Client: The target is a MarR family transcriptional regulator from Micrococcales, with this sequence: MDAKNLHALDDAIHSFRIATQRPSYHRWILDGLGFDGGIASVRVLRAVARLTTDDGGPSIGRVAAELGVKHSTASRLIDNTVKGSLLVKSVCGDDKRHTRLSLSAQGDAVLEQATVRRRQVIAEATADWDDHDVTKLAELLHRLSFSIDERFVQS

The starting minibinder is: GLSEAERARVRYVIKAIAEFFGVPPERQPKMSDAEVRQLLEDYIDMNPPDPPVTEEMIREALEYLRELGQ

The predicted pose of the binder on its target:
């Protein structure tokens, strides 16, 4: 890969990360949703939703891995999200005494609305893009993320 | 030591972190030093900077906050 292209990609990733971490962007996402917990809780809800299968919801440790954080950080975020009535801890009889996480009805609604708003931002930012470019960007970002995760997720 | 500009920047960063976790403005002045430290550490864990923040840098940031008389 040409060094110029590597630097351009690195700069683009950095700029995207900064743009999506801005407090004004987070406030716009959350405006009027009427819940406790901020963007941190939305990230927990999304992780739980993504990890939920027909066999049930994830453990705290699975959520920590999905978020890329320490177990203690995930545990505190989860506890705050439960206190906000967005998430439910339960003990599944199958695996005996293991905590399982699921979204409450309010948690489902908050996650759905936050997702709609995030997708509105993406749709507006790409409104004049060729559909092929949107699809290609999604494919390339997925490939890049997968390659990086494959190298470091087990470290 | 710290300049007024440095103090203002620290207050802004703490407020931004509290908003990230959904801490209401009326609760923010009631937070203990231990609570603020925990939010800072959790924020960094969720949003790792590049380059990484060390434990020494976290301790320096917390000492800075104590010097402000928080």
């Amino acid at each position: 890969m040409d060094a110029k292209n590597l630097h351009a990609l690195d700069d683009a990733i950095h700029s995207f990360r900064i743009a999506t971490q801005r407090p004004s962007y987070h406030r716009w996402i959350l405006d009027g949703l009427g819940f406790d917990g901020g963007i941190a809780s939305v990230r927990v809800l999304r992780a739980v939703a993504r990890l939920t299968t027909d066999d049930g919801g994830p453990s705290i440790g699975r959520v920590a891995a999905e978020l890329g954080v320490k177990h203690s950080t995930a545990s505190r975020l989860i506890d705050n999200t439960v206190k906000g009535s967005l998430l439910v801890k339960s003990v599944c009889g199958d695996d005996k005494r293991h905590t399982r996480l699921s979204l409450s009805a309010q948690g489902d609604a908050v996650l759905e609305q936050a997702t709609v708003r995030r997708r509105q931002v993406i749709a507006e930012a790409t409104a004049d893009w060729d559909d092929h470019d949107v699809t290609k960007l999604a494919e390339l970002l997925h490939r890049l993320s997968f390659s990086i995760d494959e190298r470091f997720v087990q470290s | 030591g710290l300049s007024e500009a440095e103090r203002a920047r620290v207050r802004y960063v703490i407020k931004a972190i509290a908003e990230f976790f959904g801490v209401p403005p009326e609760r923010q002045p009631k937070m203990s030093d231990a609570e603020v430290r925990q939010l800072l550490e959790d924020y960094i864990d969720m949003n790792p900077p590049d380059p990484p923040v060390t434990e020494e840098m976290i301790r320096e940031a917390l000492e800075y906050l104590r010097e402000l008389g928080q």

Consultant: All the structures and binding outcomes here are computed, not measured.

Client: What does E19D+F20N+D42E do? Binder E19 forms a salt bridge with target R27. F20 rests against target H26, I39, A40 and R43, and D42 hydrogen-bonds to target T73 and pairs with R76.

Consultant: The design ranks far worse. Both salt bridges survive, but N20 keeps side-chain contact only with I39, and E42 loses the T73 hydrogen bond. Either loss could be responsible.

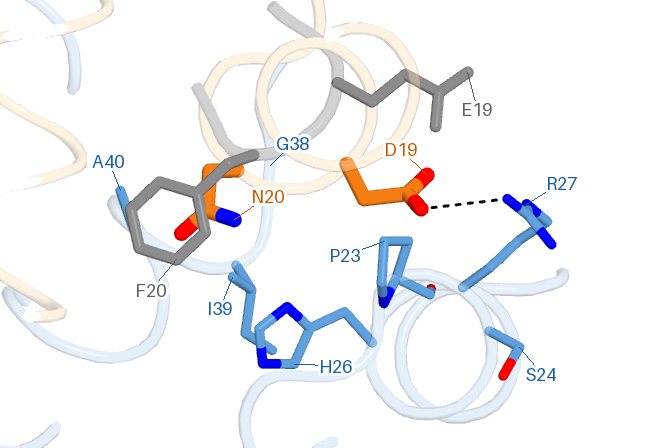
F20N and E19D near target R27, I39 and A40, with old side chains gray, new ones orange and target residues blue. Here and below, any dashes link polar atoms that lie close in one sampled model; the text goes by what most predictions agree on, which may be fewer bonds.

Client: And A16V+F20W+G22A? Beside F20, binder A16 grazes target P23, and loop residue G22 brushes target G37 and G38.

Consultant: It is predicted to weaken binding. W20 retains the phenylalanine's partners, while V16 settles against P23 and A22 against G37. These contacts don't explain the drop.

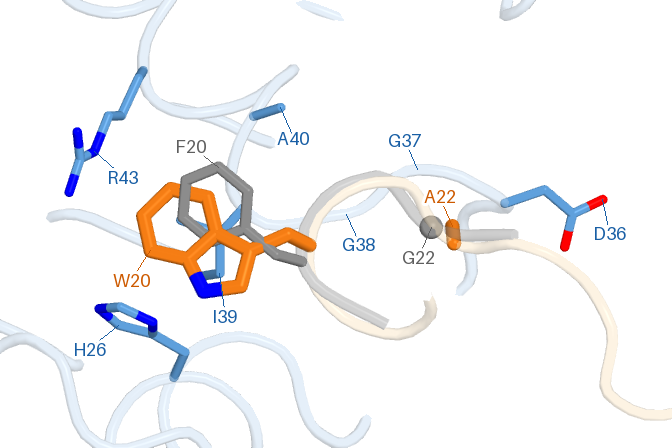
F20W and G22A beside target H26, G37, I39, A40 and R43.

Client: What about M46K? This methionine in binder helix 3 sits among target A40, R43, V69 and L77.

Consultant: Binding is far less likely, by the model, which finds no convincing placement. Lysine probably suffers from bringing positive charge into a mostly nonpolar patch beside R43.

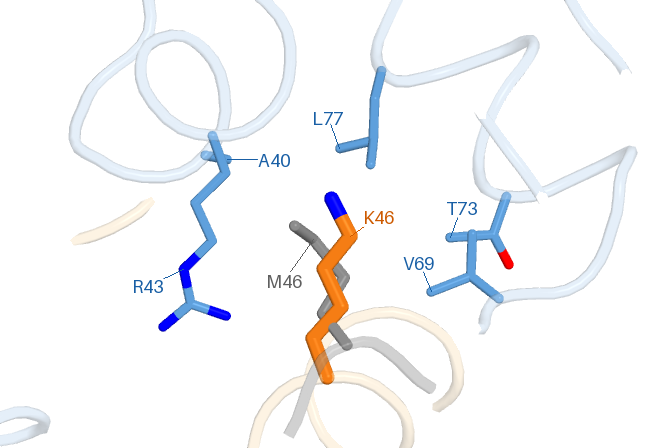
M46K overlaid on the earlier design's pose, among target A40, R43, V69 and L77.

Client: How does F20W+D42E+P48F fare? It alters the ring beside target I39, the aspartate at target T73, and a loop proline skimming target R17.

Consultant: It comes out far behind in the prediction. W20 and F48 keep their predecessors' contacts, and binder E19 gains some. However, E42 lacks the T73 hydrogen bond, and binder N47 loses its bond to R43. Those losses may matter, though no change is isolated.

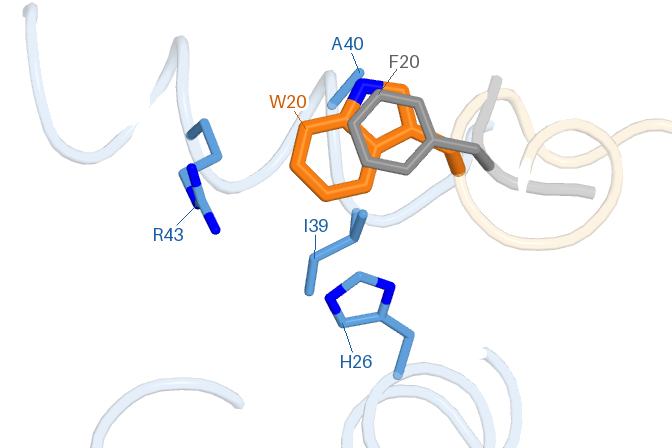
F20W against target H26, I39, A40 and R43.

Client: What about N47L, at the loop asparagine that hydrogen-bonds to target R43?

Consultant: It ranks about the same, so the starting design remains the current lead. L47 leans on target Q21 instead, suggesting that the hydrogen bond is dispensable or the new contact offsets it.

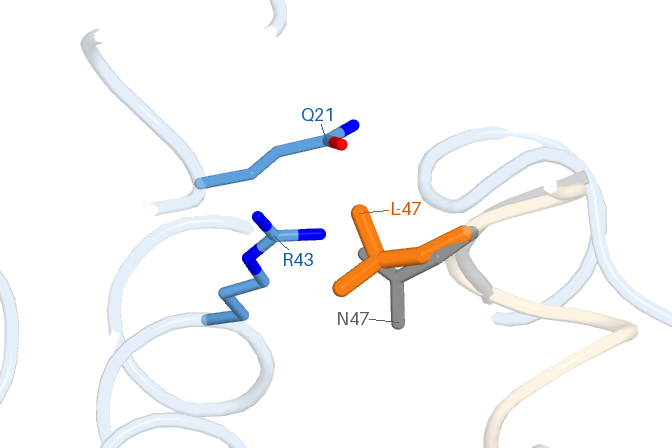
N47L with target Q21 and R43.

Client: And F20Y+Q38L+D42R? Along with F20 and D42, this changes helix 3's Q38, which lies against target R76.

Consultant: The prediction puts it far behind, with no reliable pose. Arginine replacing the acidic partner of target R76 could cause repulsion, but the three changes can't be separated.

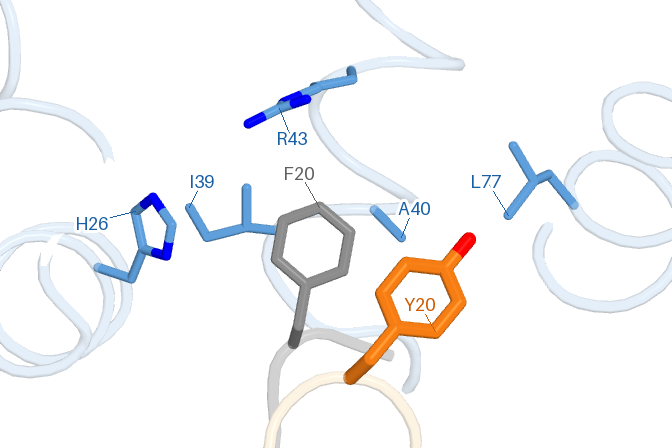
F20Y overlaid on the earlier design's pose, near target H26, I39, A40 and R43.

Client: What does M46R do at the methionine touching target V69 and L77?

Consultant: It is predicted to weaken binding greatly. As with lysine, the model cannot settle on a pose, reinforcing the inference that this patch rejects positive charge.

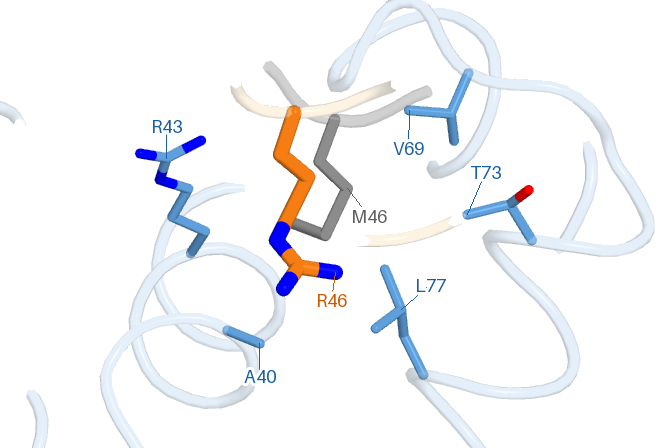
M46R overlaid on the earlier design's pose, among target A40, R43, V69 and L77.

Client: And D42Y alone, at the aspartate linking target T73 and R76?

Consultant: That ranks far worse. Y42 touches both residues but makes neither the hydrogen bond nor the salt bridge, and a new bond from binder Q38 to R76 doesn't compensate. The short, charged side chain apparently supplies something that bulk cannot.

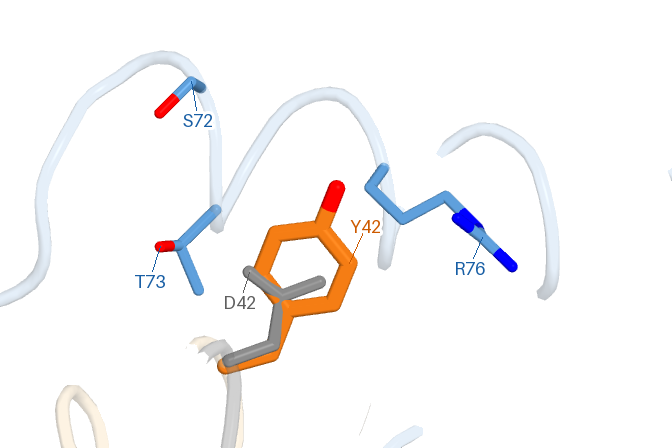
D42Y beside target S72, T73 and R76.

Client: What about G22Y+Q38Y+P48D? The old residues graze target G37 and G38, rest on R76, and skim R17, respectively.

Consultant: This design is much less likely to bind, by the model. Its placement is too uncertain to reveal a cause, although tyrosine could crowd the loop at position 22.

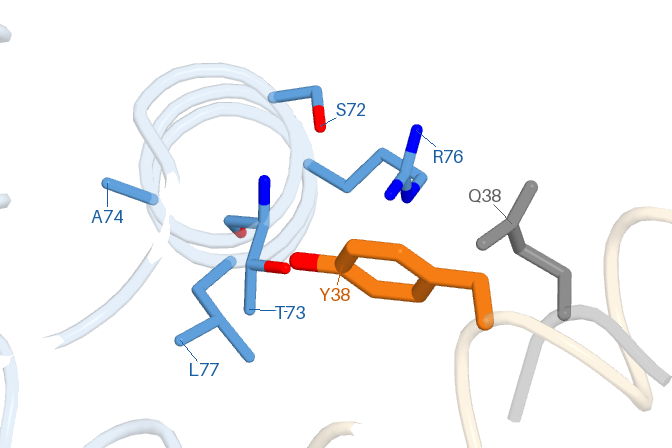
Q38Y overlaid on the earlier design's pose, near target T73, R76 and L77.

Client: How about Y12N+F21L+D42Q? Besides D42, it changes helix 1's Y12, lightly touching target P23, and F21, nestled against target A40 and L77.

Consultant: It comes out behind in the prediction. N12 has no lasting contact, the smaller L21 only grazes the target, and neutral Q42 loses the aspartate's polar bonds. Each could contribute.

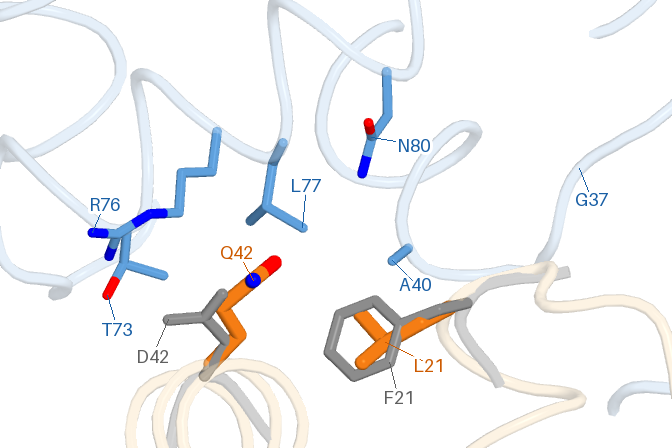
D42Q and F21L near target A40, T73, R76 and L77.

Client: And P49I, at a loop proline with no persistent target contact?

Consultant: It ranks better and becomes the current lead. I49 makes no lasting contact either, so the interface offers no explanation. Replacing a rigid proline might let the loop settle differently.

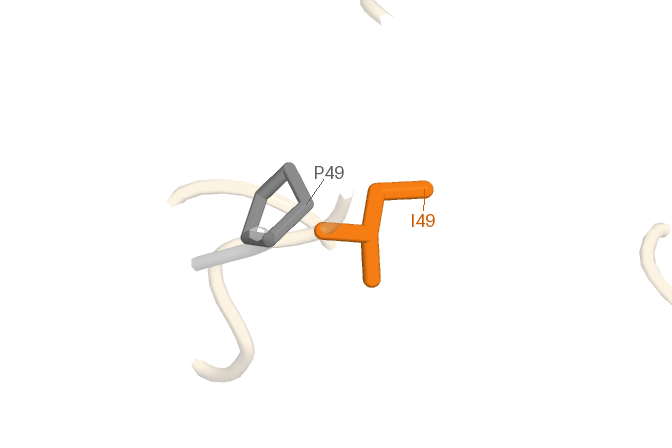
P49I, with no target residue close enough to draw.

Client: On that lead, what does F20W+F21Y+D42N do? It changes both rings touching target A40, plus the partner of target R76.

Consultant: The design falls far behind in the prediction, without a dependable pose. Asparagine removes the charge at 42, and the larger rings may fit poorly, but their shares are unknown.

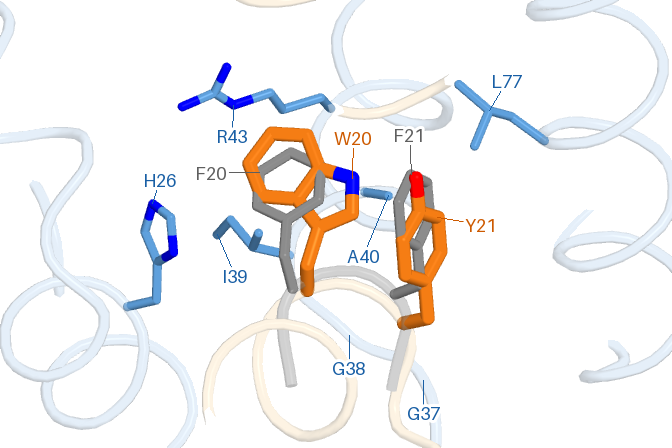
F20W and F21Y overlaid near target H26, I39, A40 and L77.

Client: What about I17G+N47M+I58A? Neither isoleucine, in helices 1 and 4, holds a target contact, while N47 bonds to target R43.

Consultant: It ranks worse. M47 touches target Q21, as leucine did without penalty. G17 and A58 stay off the interface, so shrinking them may destabilize the binder's own helices.

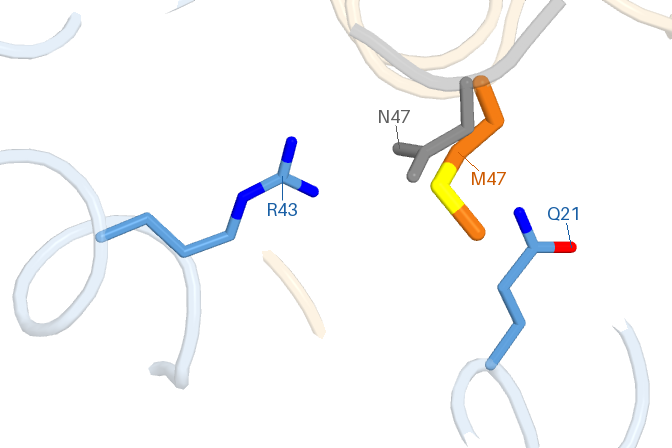
N47M with target Q21 and R43.

Client: And F20H+Q38N+D45P? Besides F20 and Q38, it changes helix 3's D45, which contacts target V69 and hydrogen-bonds to T73 and the K70 backbone.

Consultant: It is predicted to weaken binding sharply. N38 still meets R76, but H20 loses H26 and R43. P45 gives up the hydrogen bonds and may distort the helix, and binder M46 loses L77. New salt bridges from binder E41 to K70 and R76 don't rescue it.

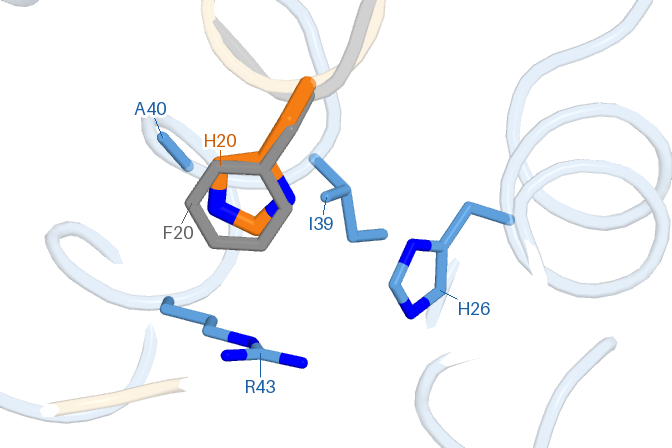
F20H near target H26, I39, A40 and R43.

Client: What about A18V+K30E+P51F, in helix 1, helix 2 and a loop? None of the old residues steadily touches the target.

Consultant: This one comes out ahead in the prediction, and all three join P49I in the current lead. The new residues also stay off the target, so contacts explain nothing and no single change earns the credit.

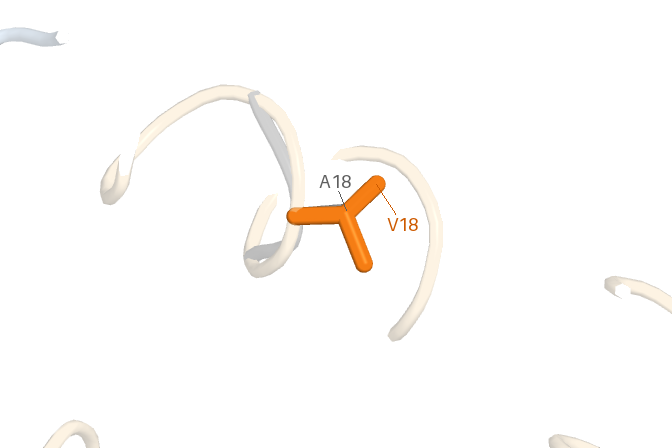
A18V, with no target residue close enough to draw.

Client: And F20Y+R27K+M57T? F20 lies against target H26, I39, A40 and R43, while binder R27 and M57, in helices 2 and 4, have no regular target contact.

Consultant: It is more likely to bind, by the model, and becomes the current lead. Y20 keeps H26, I39 and A40 and now hydrogen-bonds to R43, while K27 and T57 stay clear. That bond plausibly helps, though it isn't isolated. The earlier setback with F20Y therefore probably came from Q38L or D42R.

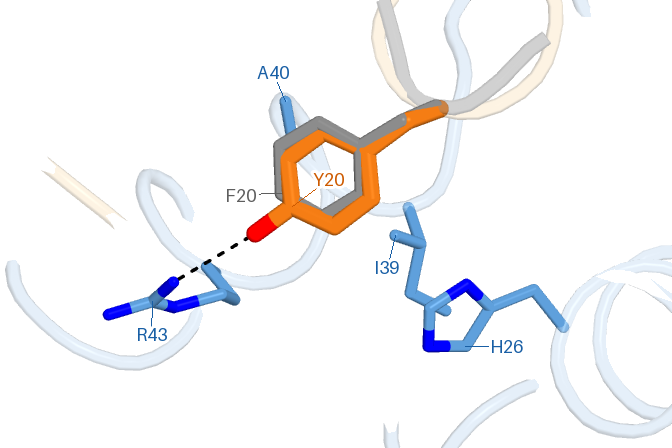
F20Y among target H26, I39, A40 and R43.

Client: How does Y12M+Q38Y+D45N fare? The old residues brush target P23, lean on R76, and bond to K70 and T73, respectively.

Consultant: It ranks worse than the current lead. M12 loses its contact, and Y38 still meets R76. N45 keeps the hydrogen bonds but has less contact with K70 and T73. Losing negative charge near that lysine may contribute.

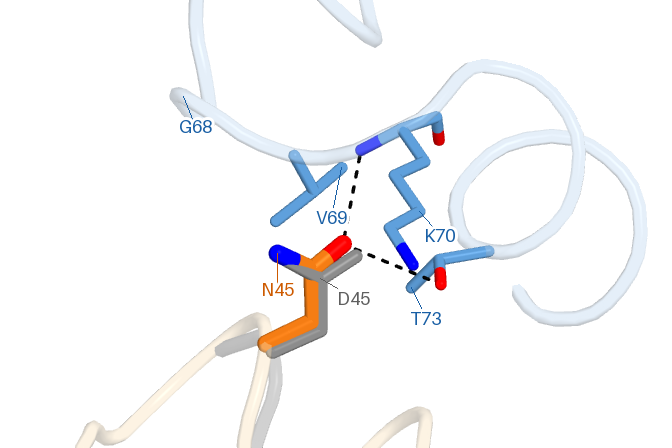
D45N beside target V69, K70 and T73.

Client: And E19R+G22E+D45A? E19 pairs with target R27, G22 skims the target's D36 to G38 loop, and D45 bonds to K70 and T73.

Consultant: Predicted binding is far weaker. R19 puts like charges together at R27, E22 presses against G37 and G38, and A45 merely grazes V69. Repulsion and lost hydrogen bonds are both plausible causes.

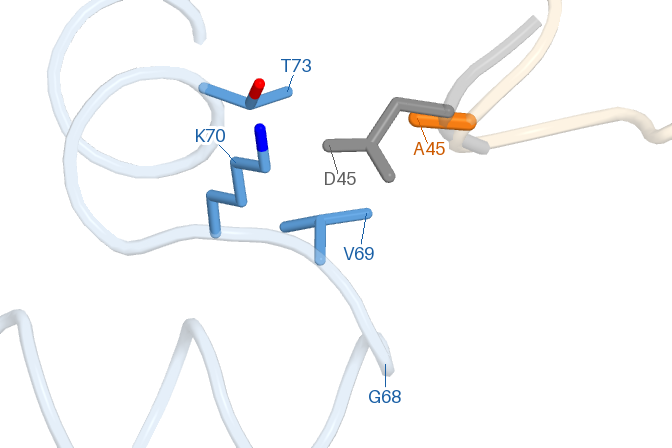
D45A near target V69, K70 and T73.

Client: Which design is best overall?

Consultant: The one carrying A18V+F20Y+R27K+K30E+P49I+P51F+M57T. It ranks far better than the start, with a confidently predicted interface. Its sequence is: GLSEAERARVRYVIKAIVEYFGVPPEKQPEMSDAEVRQLLEDYIDMNPIDFPVTEETIREALEYLRELGQ

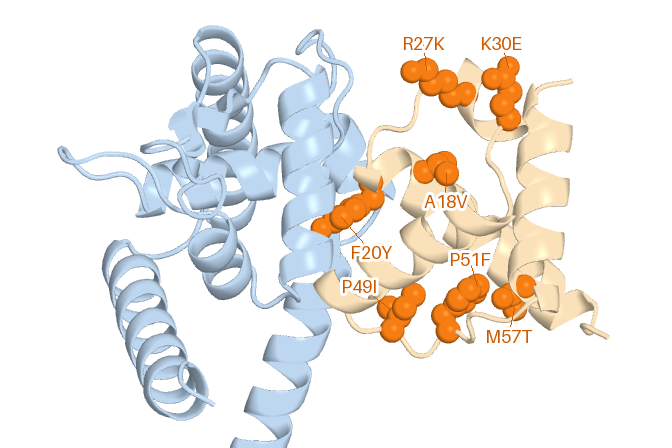
The final complex, with the target pale blue, the binder pale orange and side chains differing from the start as orange spheres.

Client: So what does this target want from a binder?

Consultant: The predictions favor two gripping surfaces. On binder helix 1, they favor an acid at 19 facing target R27, tyrosine or phenylalanine at 20 with its backbone bonded to I39 and A40, and phenylalanine at 21 against A40 and L77. On helix 3, they favor aspartate at 42 for T73 and R76, aspartate at 45 for K70 and T73, and nonpolar methionine at 46 against R43, V69 and L77. Binder Q38 stays against R76, while 47 tolerates leucine.

The clearest things to avoid are positive charge at 46 and tyrosine at 42, each tested alone. Combined changes also argue against other replacements at 42 or 45, arginine at 19, and asparagine, histidine or tryptophan at 20. Positions off the interface deserve attention too, since they hold most of the retained changes.